Mutating a nanobody against a Companilactobacillus VOC domain protein

A methionine, flanked by a proline and a valine, occupied a loop of the target, a VOC domain-containing protein from Companilactobacillus. Next to that loop lay a helix bearing aromatic side chains and several strands of mixed polar and nonpolar character. Nothing here was made or assayed, so every structure and every effect on binding is a prediction.

Target sequence: MIKKFELMLYVNDVEKVSKFWQDALNAKELAKSPPPDGSSTVKHSVLDQVNINLFNIDFIKKYSPMVSLEFPSIMLMADDLENLHEQISKYSSEVSDISEQSGMTTFNFADPENNHIAIGKI

Starting nanobody: QVQLVESGGGLVQAGGSLRLSCAASGFITGAFFMAWYRQAPGKEREWVAAISSLGSETKYADSVKGRFTISRDNAKNTVYLQMNSLKPEDTAVYYCYVLGSDVYWGQGTQVTVSA

Residues are numbered sequentially along each chain, with no antibody scheme. Each design was made from, and compared with, the best so far, called the incumbent. The first incumbent was the starting nanobody, which could not be placed on the target with any confidence.

Design 1. F33A+T58S+D102K+V103S underperformed the starting nanobody in silico. It trimmed side chains in CDR1, CDR2 and CDR3 and reversed a charge at CDR3 position 102. Neither version had a reliable binding mode, so no contact could explain the result.

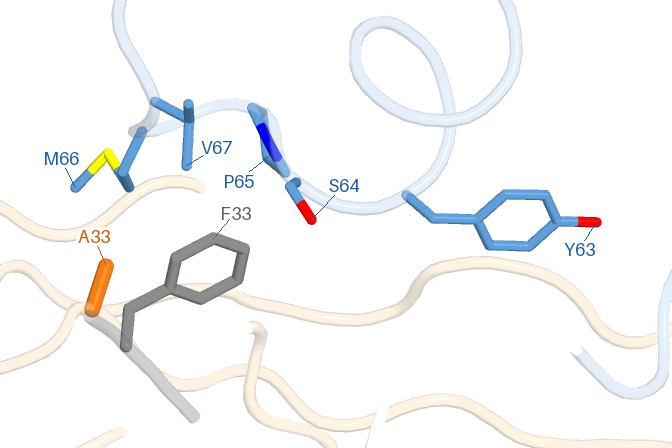
Close-up of F33A near target residues Y63 to V67, with the old side chain in gray, the new one in orange and the target's residues in blue. Here and below, any dashes link polar atoms that lie close in one sampled model; the description keeps to bonds found in a majority of the models.

Design 2. S52G+K59R+L99V+D102Q was expected to reduce affinity. CDR2 lost a small side chain and traded one positive residue for another, while CDR3 received a shorter hydrophobic residue and lost an acid. The placement remained uncertain, and the four effects could not be separated.

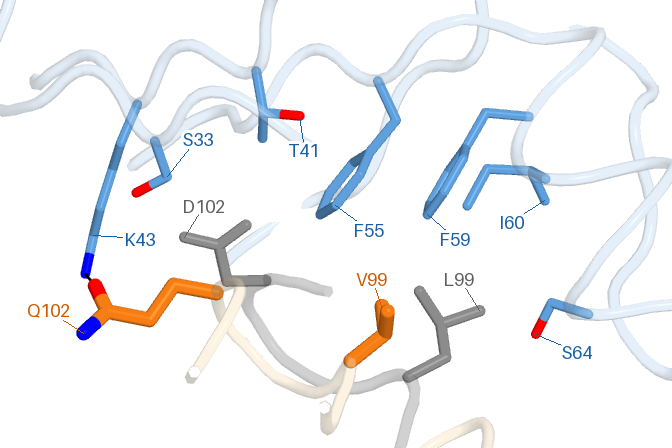
L99V and D102Q, shown with target residues S33, T41, K43, F55 and I60.

Design 3. Y97M, at the base of CDR3, was computed to be unfavorable. A flexible thioether chain replaced a rigid ring and its hydroxyl. Either feature might have been missed, but there was no trustworthy complex in which to check.

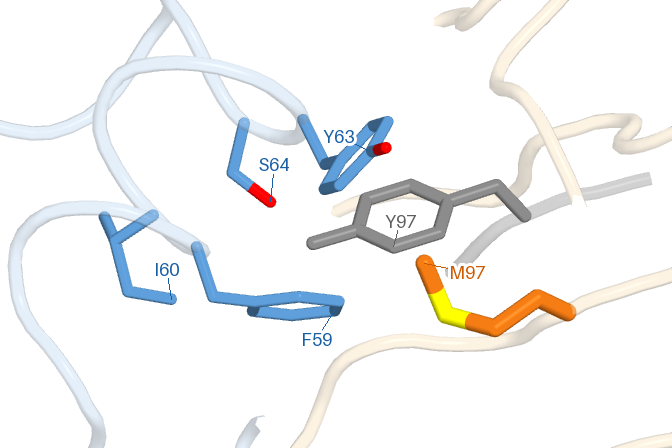
Y97M beside target residues F59, I60, Y63 and S64.

Design 4. L99Y+G100D+S101A+V103M was expected to hurt. It rewrote much of CDR3, adding bulk and a negative charge and removing a flexible glycine. With the orientation still unresolved, the cause was unclear.

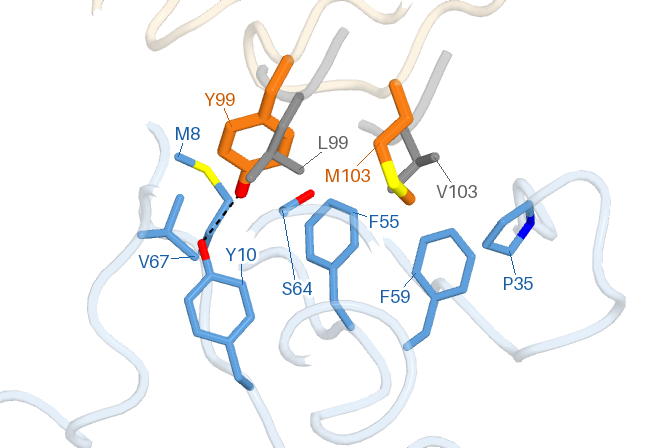
L99Y and V103M with target residues including M8, Y10, F55 and F59.

Design 5. Y97F also underperformed in silico. This CDR3 mutation kept the ring and removed only the hydroxyl. Methionine lacked that group too, which suggested that it mattered, although no dependable model yet showed a partner for it.

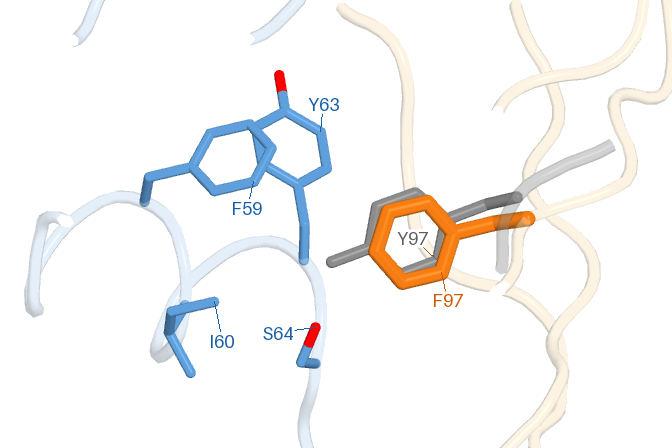
Y97F alongside target residues F59, I60, Y63 and S64.

Design 6. S101W was computed to be unfavorable. It put the largest side chain in place of a small polar one in the middle of CDR3. Crowding or the loss of a hydroxyl were both plausible, but the complex was too uncertain to tell.

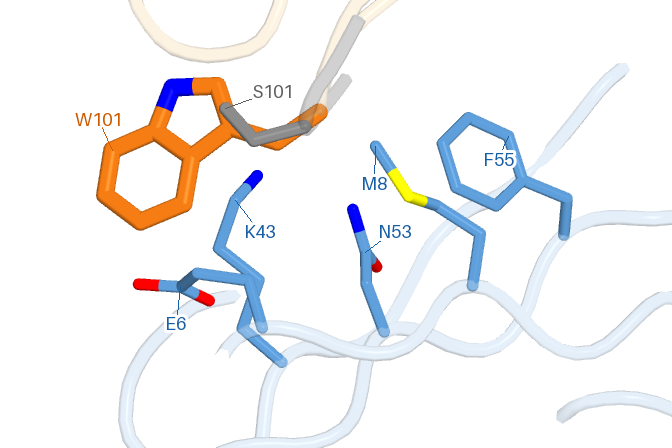
S101W near target residues E6, M8, K43, N53 and F55.

Design 7. G30S+F33E+S53G was expected to leave affinity about unchanged. CDR1 gained a serine and exchanged an aromatic ring for an acid, while CDR2 gained a glycine. No convincing binding mode appeared, so the tie said little about any one position, and the incumbent stayed.

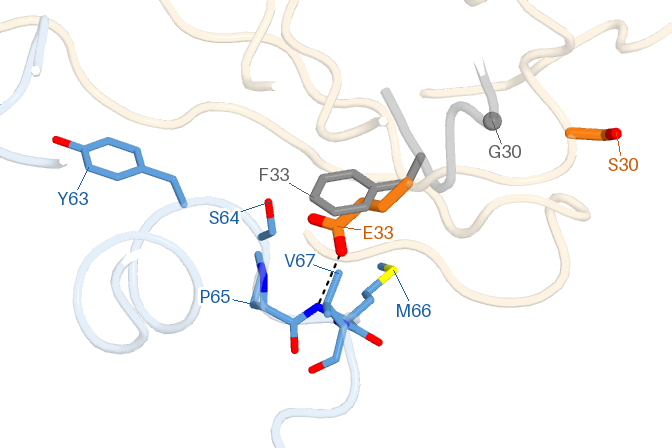
F33E and G30S, drawn with target residues Y63 to V67.

Design 8. F32Y was expected to reduce affinity. Adding a hydroxyl made this CDR1 ring longer and more polar. There were no reliable contacts to account for the drop.

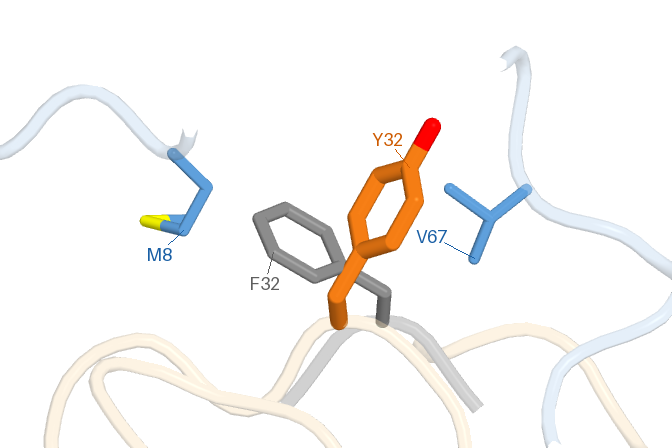
F32Y with target residues M8 and V67.

Design 9. F33W underperformed in silico. The CDR1 position stayed aromatic but grew larger, and the nanobody still found no well-defined seat on the target. The reason for the decline remained open.

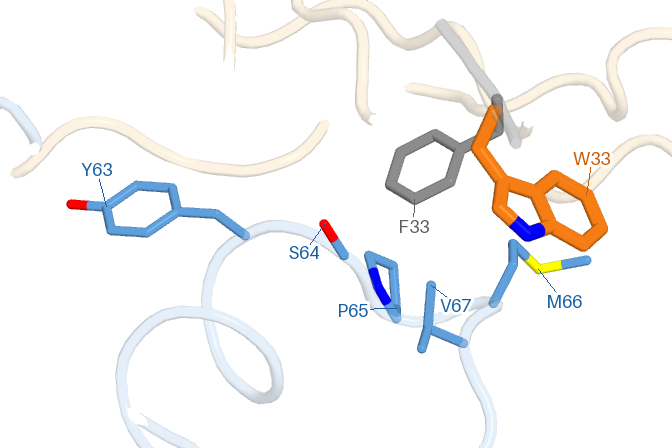
F33W next to target residues Y63, S64, P65, M66 and V67.

Design 10. S52L was expected to enhance affinity and became the incumbent. The nanobody now had a credible binding mode, in which the new CDR2 leucine rested against M66 in the target's loop. Methionine offers a pliable, greasy surface that a serine can do little to cover, so the leucine probably supplied a hydrophobic anchor. Because this was a single mutation, the gain could be assigned to it.

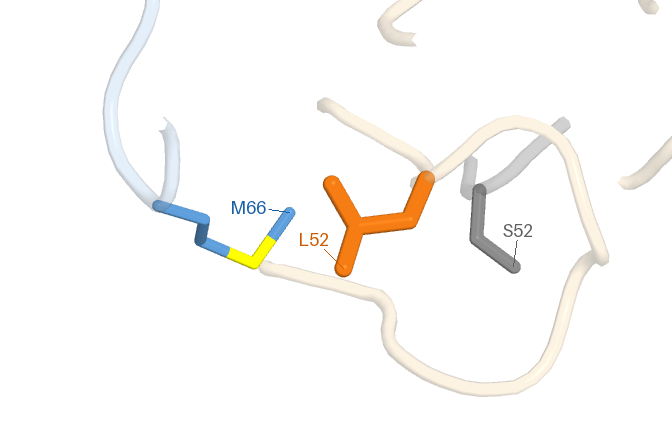
S52L and target residue M66.

Design 11. E57Q+L99Q+D102F outperformed the incumbent in silico, and all three mutations were carried forward. In CDR2, E57 had touched target M66, whereas Q57 had no consistent partner. In CDR3, L99 had nestled among target F55, I60 and V67; Q99 stayed against F55 and formed hydrogen bonds with target Y10 and S64. D102 had hydrogen-bonded to target S33 and lain against T41 and K43. F102 gave up that bond but spread across A31, K32, S33, T41 and K43. Elsewhere, binder F32 reached target M8, and binder S101 gained a hydrogen bond to target E6. An amide suits nearby hydroxyls, and a flat ring can cover the carbon-rich parts of threonine and lysine, so both CDR3 mutations were plausible contributors. This design could not divide the credit.

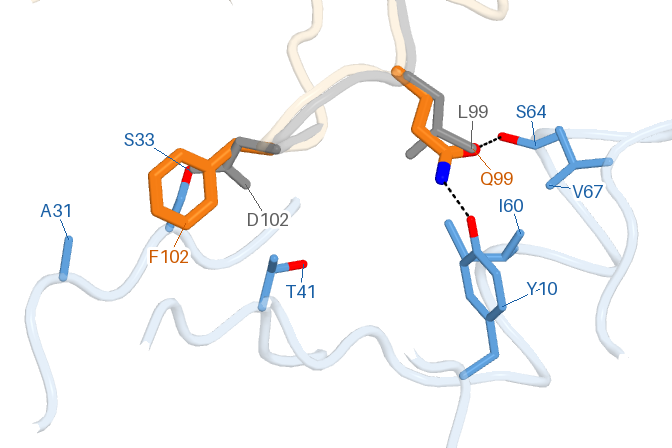
D102F and L99Q with target residues including Y10, A31, S33, T41 and S64.

Design 12. I51L was computed to be favorable and was kept. This CDR2 isoleucine had made no lasting contact, and the leucine only grazed target M66, while binder F102 lost its contact with target K32. The contacts did not explain the gain. Moving the branch point of the side chain may have adjusted how the loop sat.

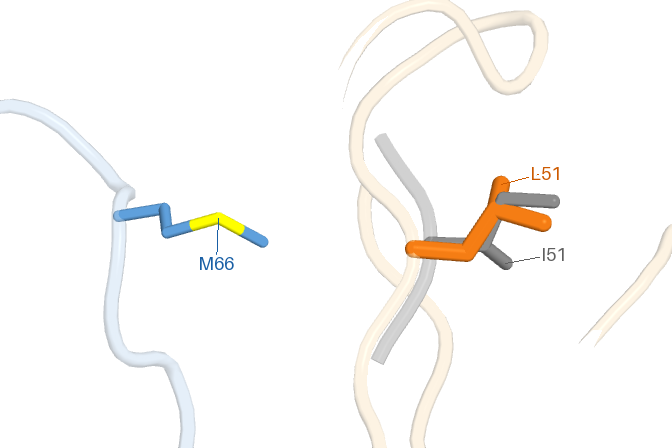
I51L with target residue M66.

Design 13. Q99L, a return to the original CDR3 residue, was expected to hurt. The leucine again lay against target F55, I60 and V67, but the hydrogen bonds to Y10 and S64 disappeared. Other contacts appeared, with binder W47 meeting target P65, F102 meeting K32 and W105 meeting F59, yet they did not compensate. This reversal isolated one mutation from design 11 and supported the glutamine. Its amide probably satisfied target hydroxyls that a leucine could only cover, so Q99 stayed.

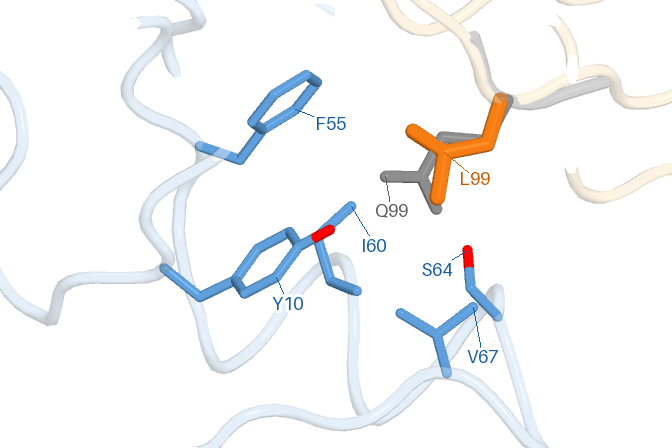
Q99L among target residues Y10, F55, I60, S64 and V67.

Design 14. T29E+K59I+S101T+F102W underperformed the incumbent in silico. In CDR1, T29 had brushed target E6, and E29 made no steady contact, possibly because the two acids repelled each other. In CDR2, I59 touched target M66 just as K59 had. S101 had hydrogen-bonded to target E6 and, through the backbone, to N53, whereas T101 merely leaned on E6. W102 covered the same strand surface as phenylalanine, plus target K32. Binder Q99 also lost contact with target F55, and binder W105 with P36. The missing hydrogen bonds at position 101 were a likely cost, though no mutation was tested separately.

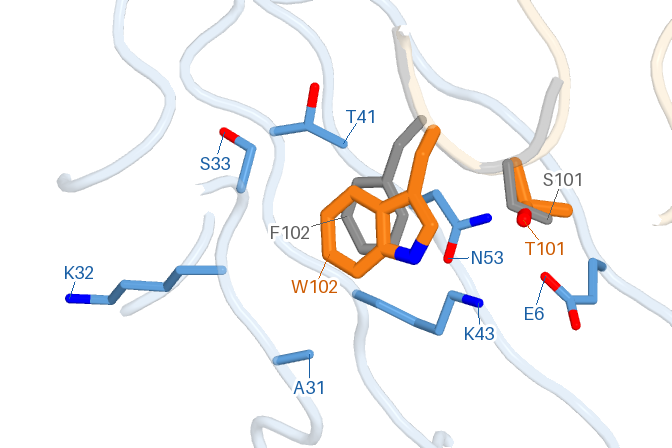
F102W and S101T, shown with target residues including E6, S33, T41, K43 and N53.

Design 15. I28T+A31S+F32I+L54A was expected to help, and it became the incumbent. Binder positions 28 and 31 in CDR1 and 54 in CDR2 had no regular contact with the target before or after. F32 had lain against target V67, while the smaller I32 only skimmed M8 and Y10. Meanwhile, binder L52 extended its contact to target V67, Q99 reached I60, and F102 regained K32. Removing the ring may have let neighboring residues settle closer, but the other three mutations could also have acted by reshaping the loops.

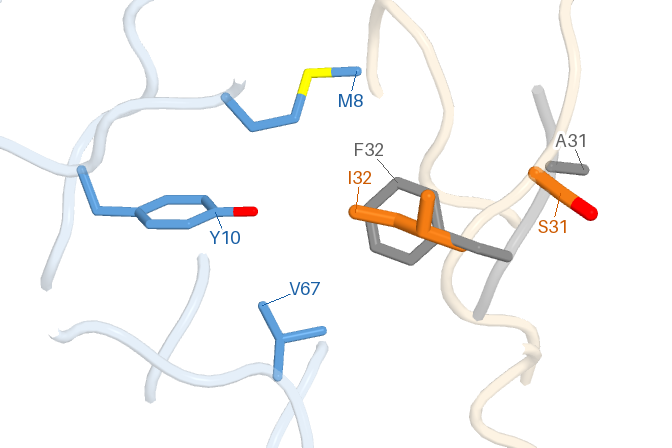
F32I and A31S with target residues M8, Y10 and V67.

Design 16. F33H+K59R+G100D+F102Y was expected to reduce affinity sharply. In CDR1, F33 had covered target S64, P65 and V67. H33 left P65, moved onto M66 and hydrogen-bonded to its backbone. R59 kept the lysine's contact with M66, and D100, like the glycine, hardly reached target M8 and F55. Y102 retained target S33, T41 and K43 but lost A31 and K32. Binder I32 gained a firmer contact with M8, and framework Y37 bonded to the backbone of target K62. However, L52 lost V67, and S101 lost its backbone hydrogen bond to N53. More polar rings may have suited these surfaces poorly, and an acid near M8 and F55 could have been costly to bury, but the effects were confounded.

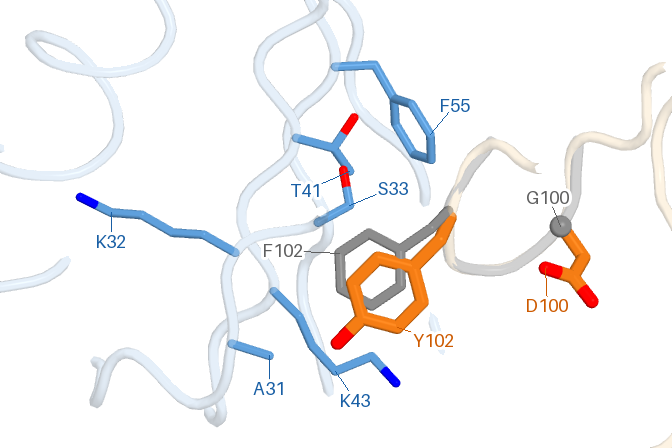
F102Y and G100D near target residues A31, K32, S33, T41, K43 and F55.

Design 17. S31A+F33E+Q57E+F102D was computed to be strongly unfavorable. Binder position 31 remained out of contact, and E57 sat more firmly on target M66 than Q57 had. E33 touched S64 and M66 and hydrogen-bonded to the backbone of M66 and V67, but gave up the phenylalanine's packing against P65 and V67. D102 bonded to target S33 and touched T41, leaving A31, K32 and K43 uncovered. Binder I32, Y37 and W47 gained contacts with target M8, the K62 backbone and P65, respectively. At the same time, L52 lost V67, Q99 lost F55, and S101 lost its hydrogen bond to E6. Trading two aromatic rings for acids probably cost more than the new bonds returned. F33E had been part of the tie in design 7, but there was no defined interface to disrupt then.

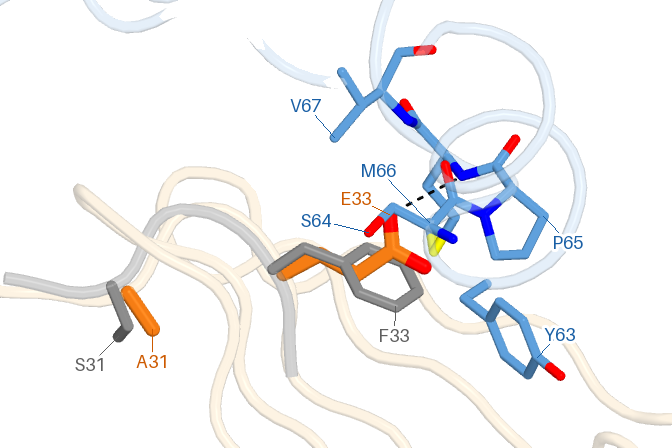
F33E and S31A, drawn with the target's Y63, S64, P65, M66 and V67.

Design 18. Q99W underperformed in silico by a wide margin. The CDR3 glutamine had hydrogen-bonded to target Y10 and S64 while fitting against F55 and I60. With tryptophan there, the nanobody could no longer be placed reliably at all. The rigid indole was probably too large for the space and unable to reproduce the amide's bonding.

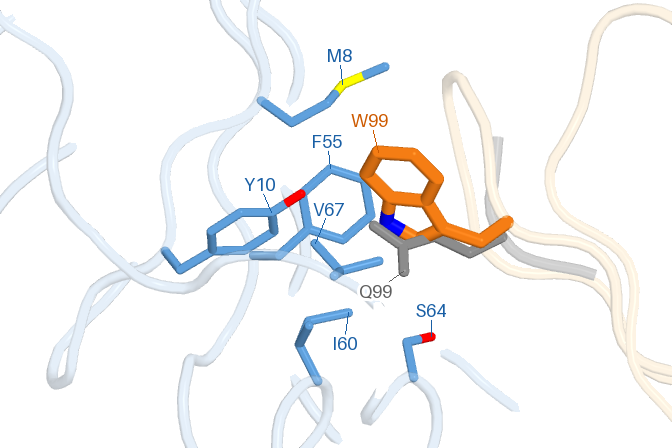
Q99W with target residues M8, Y10, F55, I60, S64 and V67.

The best design overall was design 15, which carried I28T+A31S+F32I+I51L+S52L+L54A+E57Q+L99Q+D102F. It far outperformed the starting nanobody in silico, although its modelled interface earned only moderate confidence.

Final nanobody: QVQLVESGGGLVQAGGSLRLSCAASGFTTGSIFMAWYRQAPGKEREWVAALLSAGSQTKYADSVKGRFTISRDNAKNTVYLQMNSLKPEDTAVYYCYVQGSFVYWGQGTQVTVSA

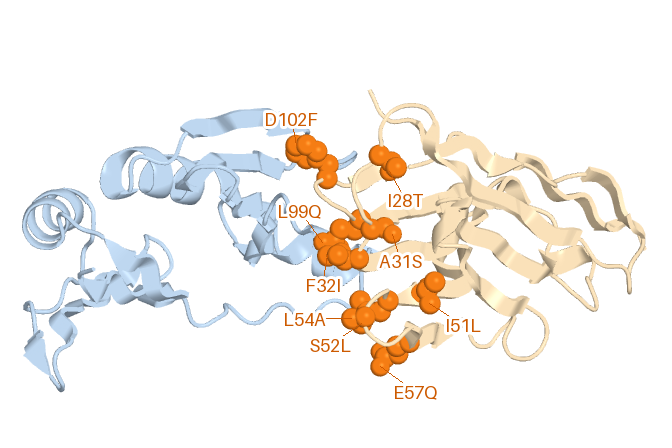
The whole final complex, with the target in pale blue, the binder in pale orange and the side chains that differ from the start as orange spheres.

The predictions favored hydrophobic cover for the target's loop. Binder L52 lay against M66 and V67, F33 against S64, P65 and V67, and K59 against M66. Leucine at 52 had direct support from a single mutation, as did its neighbor L51 for less obvious reasons. No replacement for F33 was ever part of an improved design.

Between the target's strands and loop, the models preferred polar side chains of modest size. Glutamine at binder position 99 bridged target Y10 and S64 and beat both leucine and tryptophan. Serine at 101 hydrogen-bonded to target E6, with a backbone bond to N53. Phenylalanine at 102 spanned target A31 to S33, T41 and K43, though it was never tested alone.

The target's helix was met by aromatic and hydrophobic residues present from the start. Binder Y97 lay against F59 and Y63 and hydrogen-bonded to S64, which may explain why tyrosine beat phenylalanine and methionine. V103 touched target F55 and F59. From the framework, Y37 rested on Y63 and bonded to its backbone, while W105 contacted P36 and Y63.

The predictions argued against replacing Q99, enlarging S101 or removing the hydroxyl of Y97. Less certainly, since those mutations came in groups once an interface had formed, they also argued against charged or more polar residues at binder positions 33 and 102, even where these added hydrogen bonds.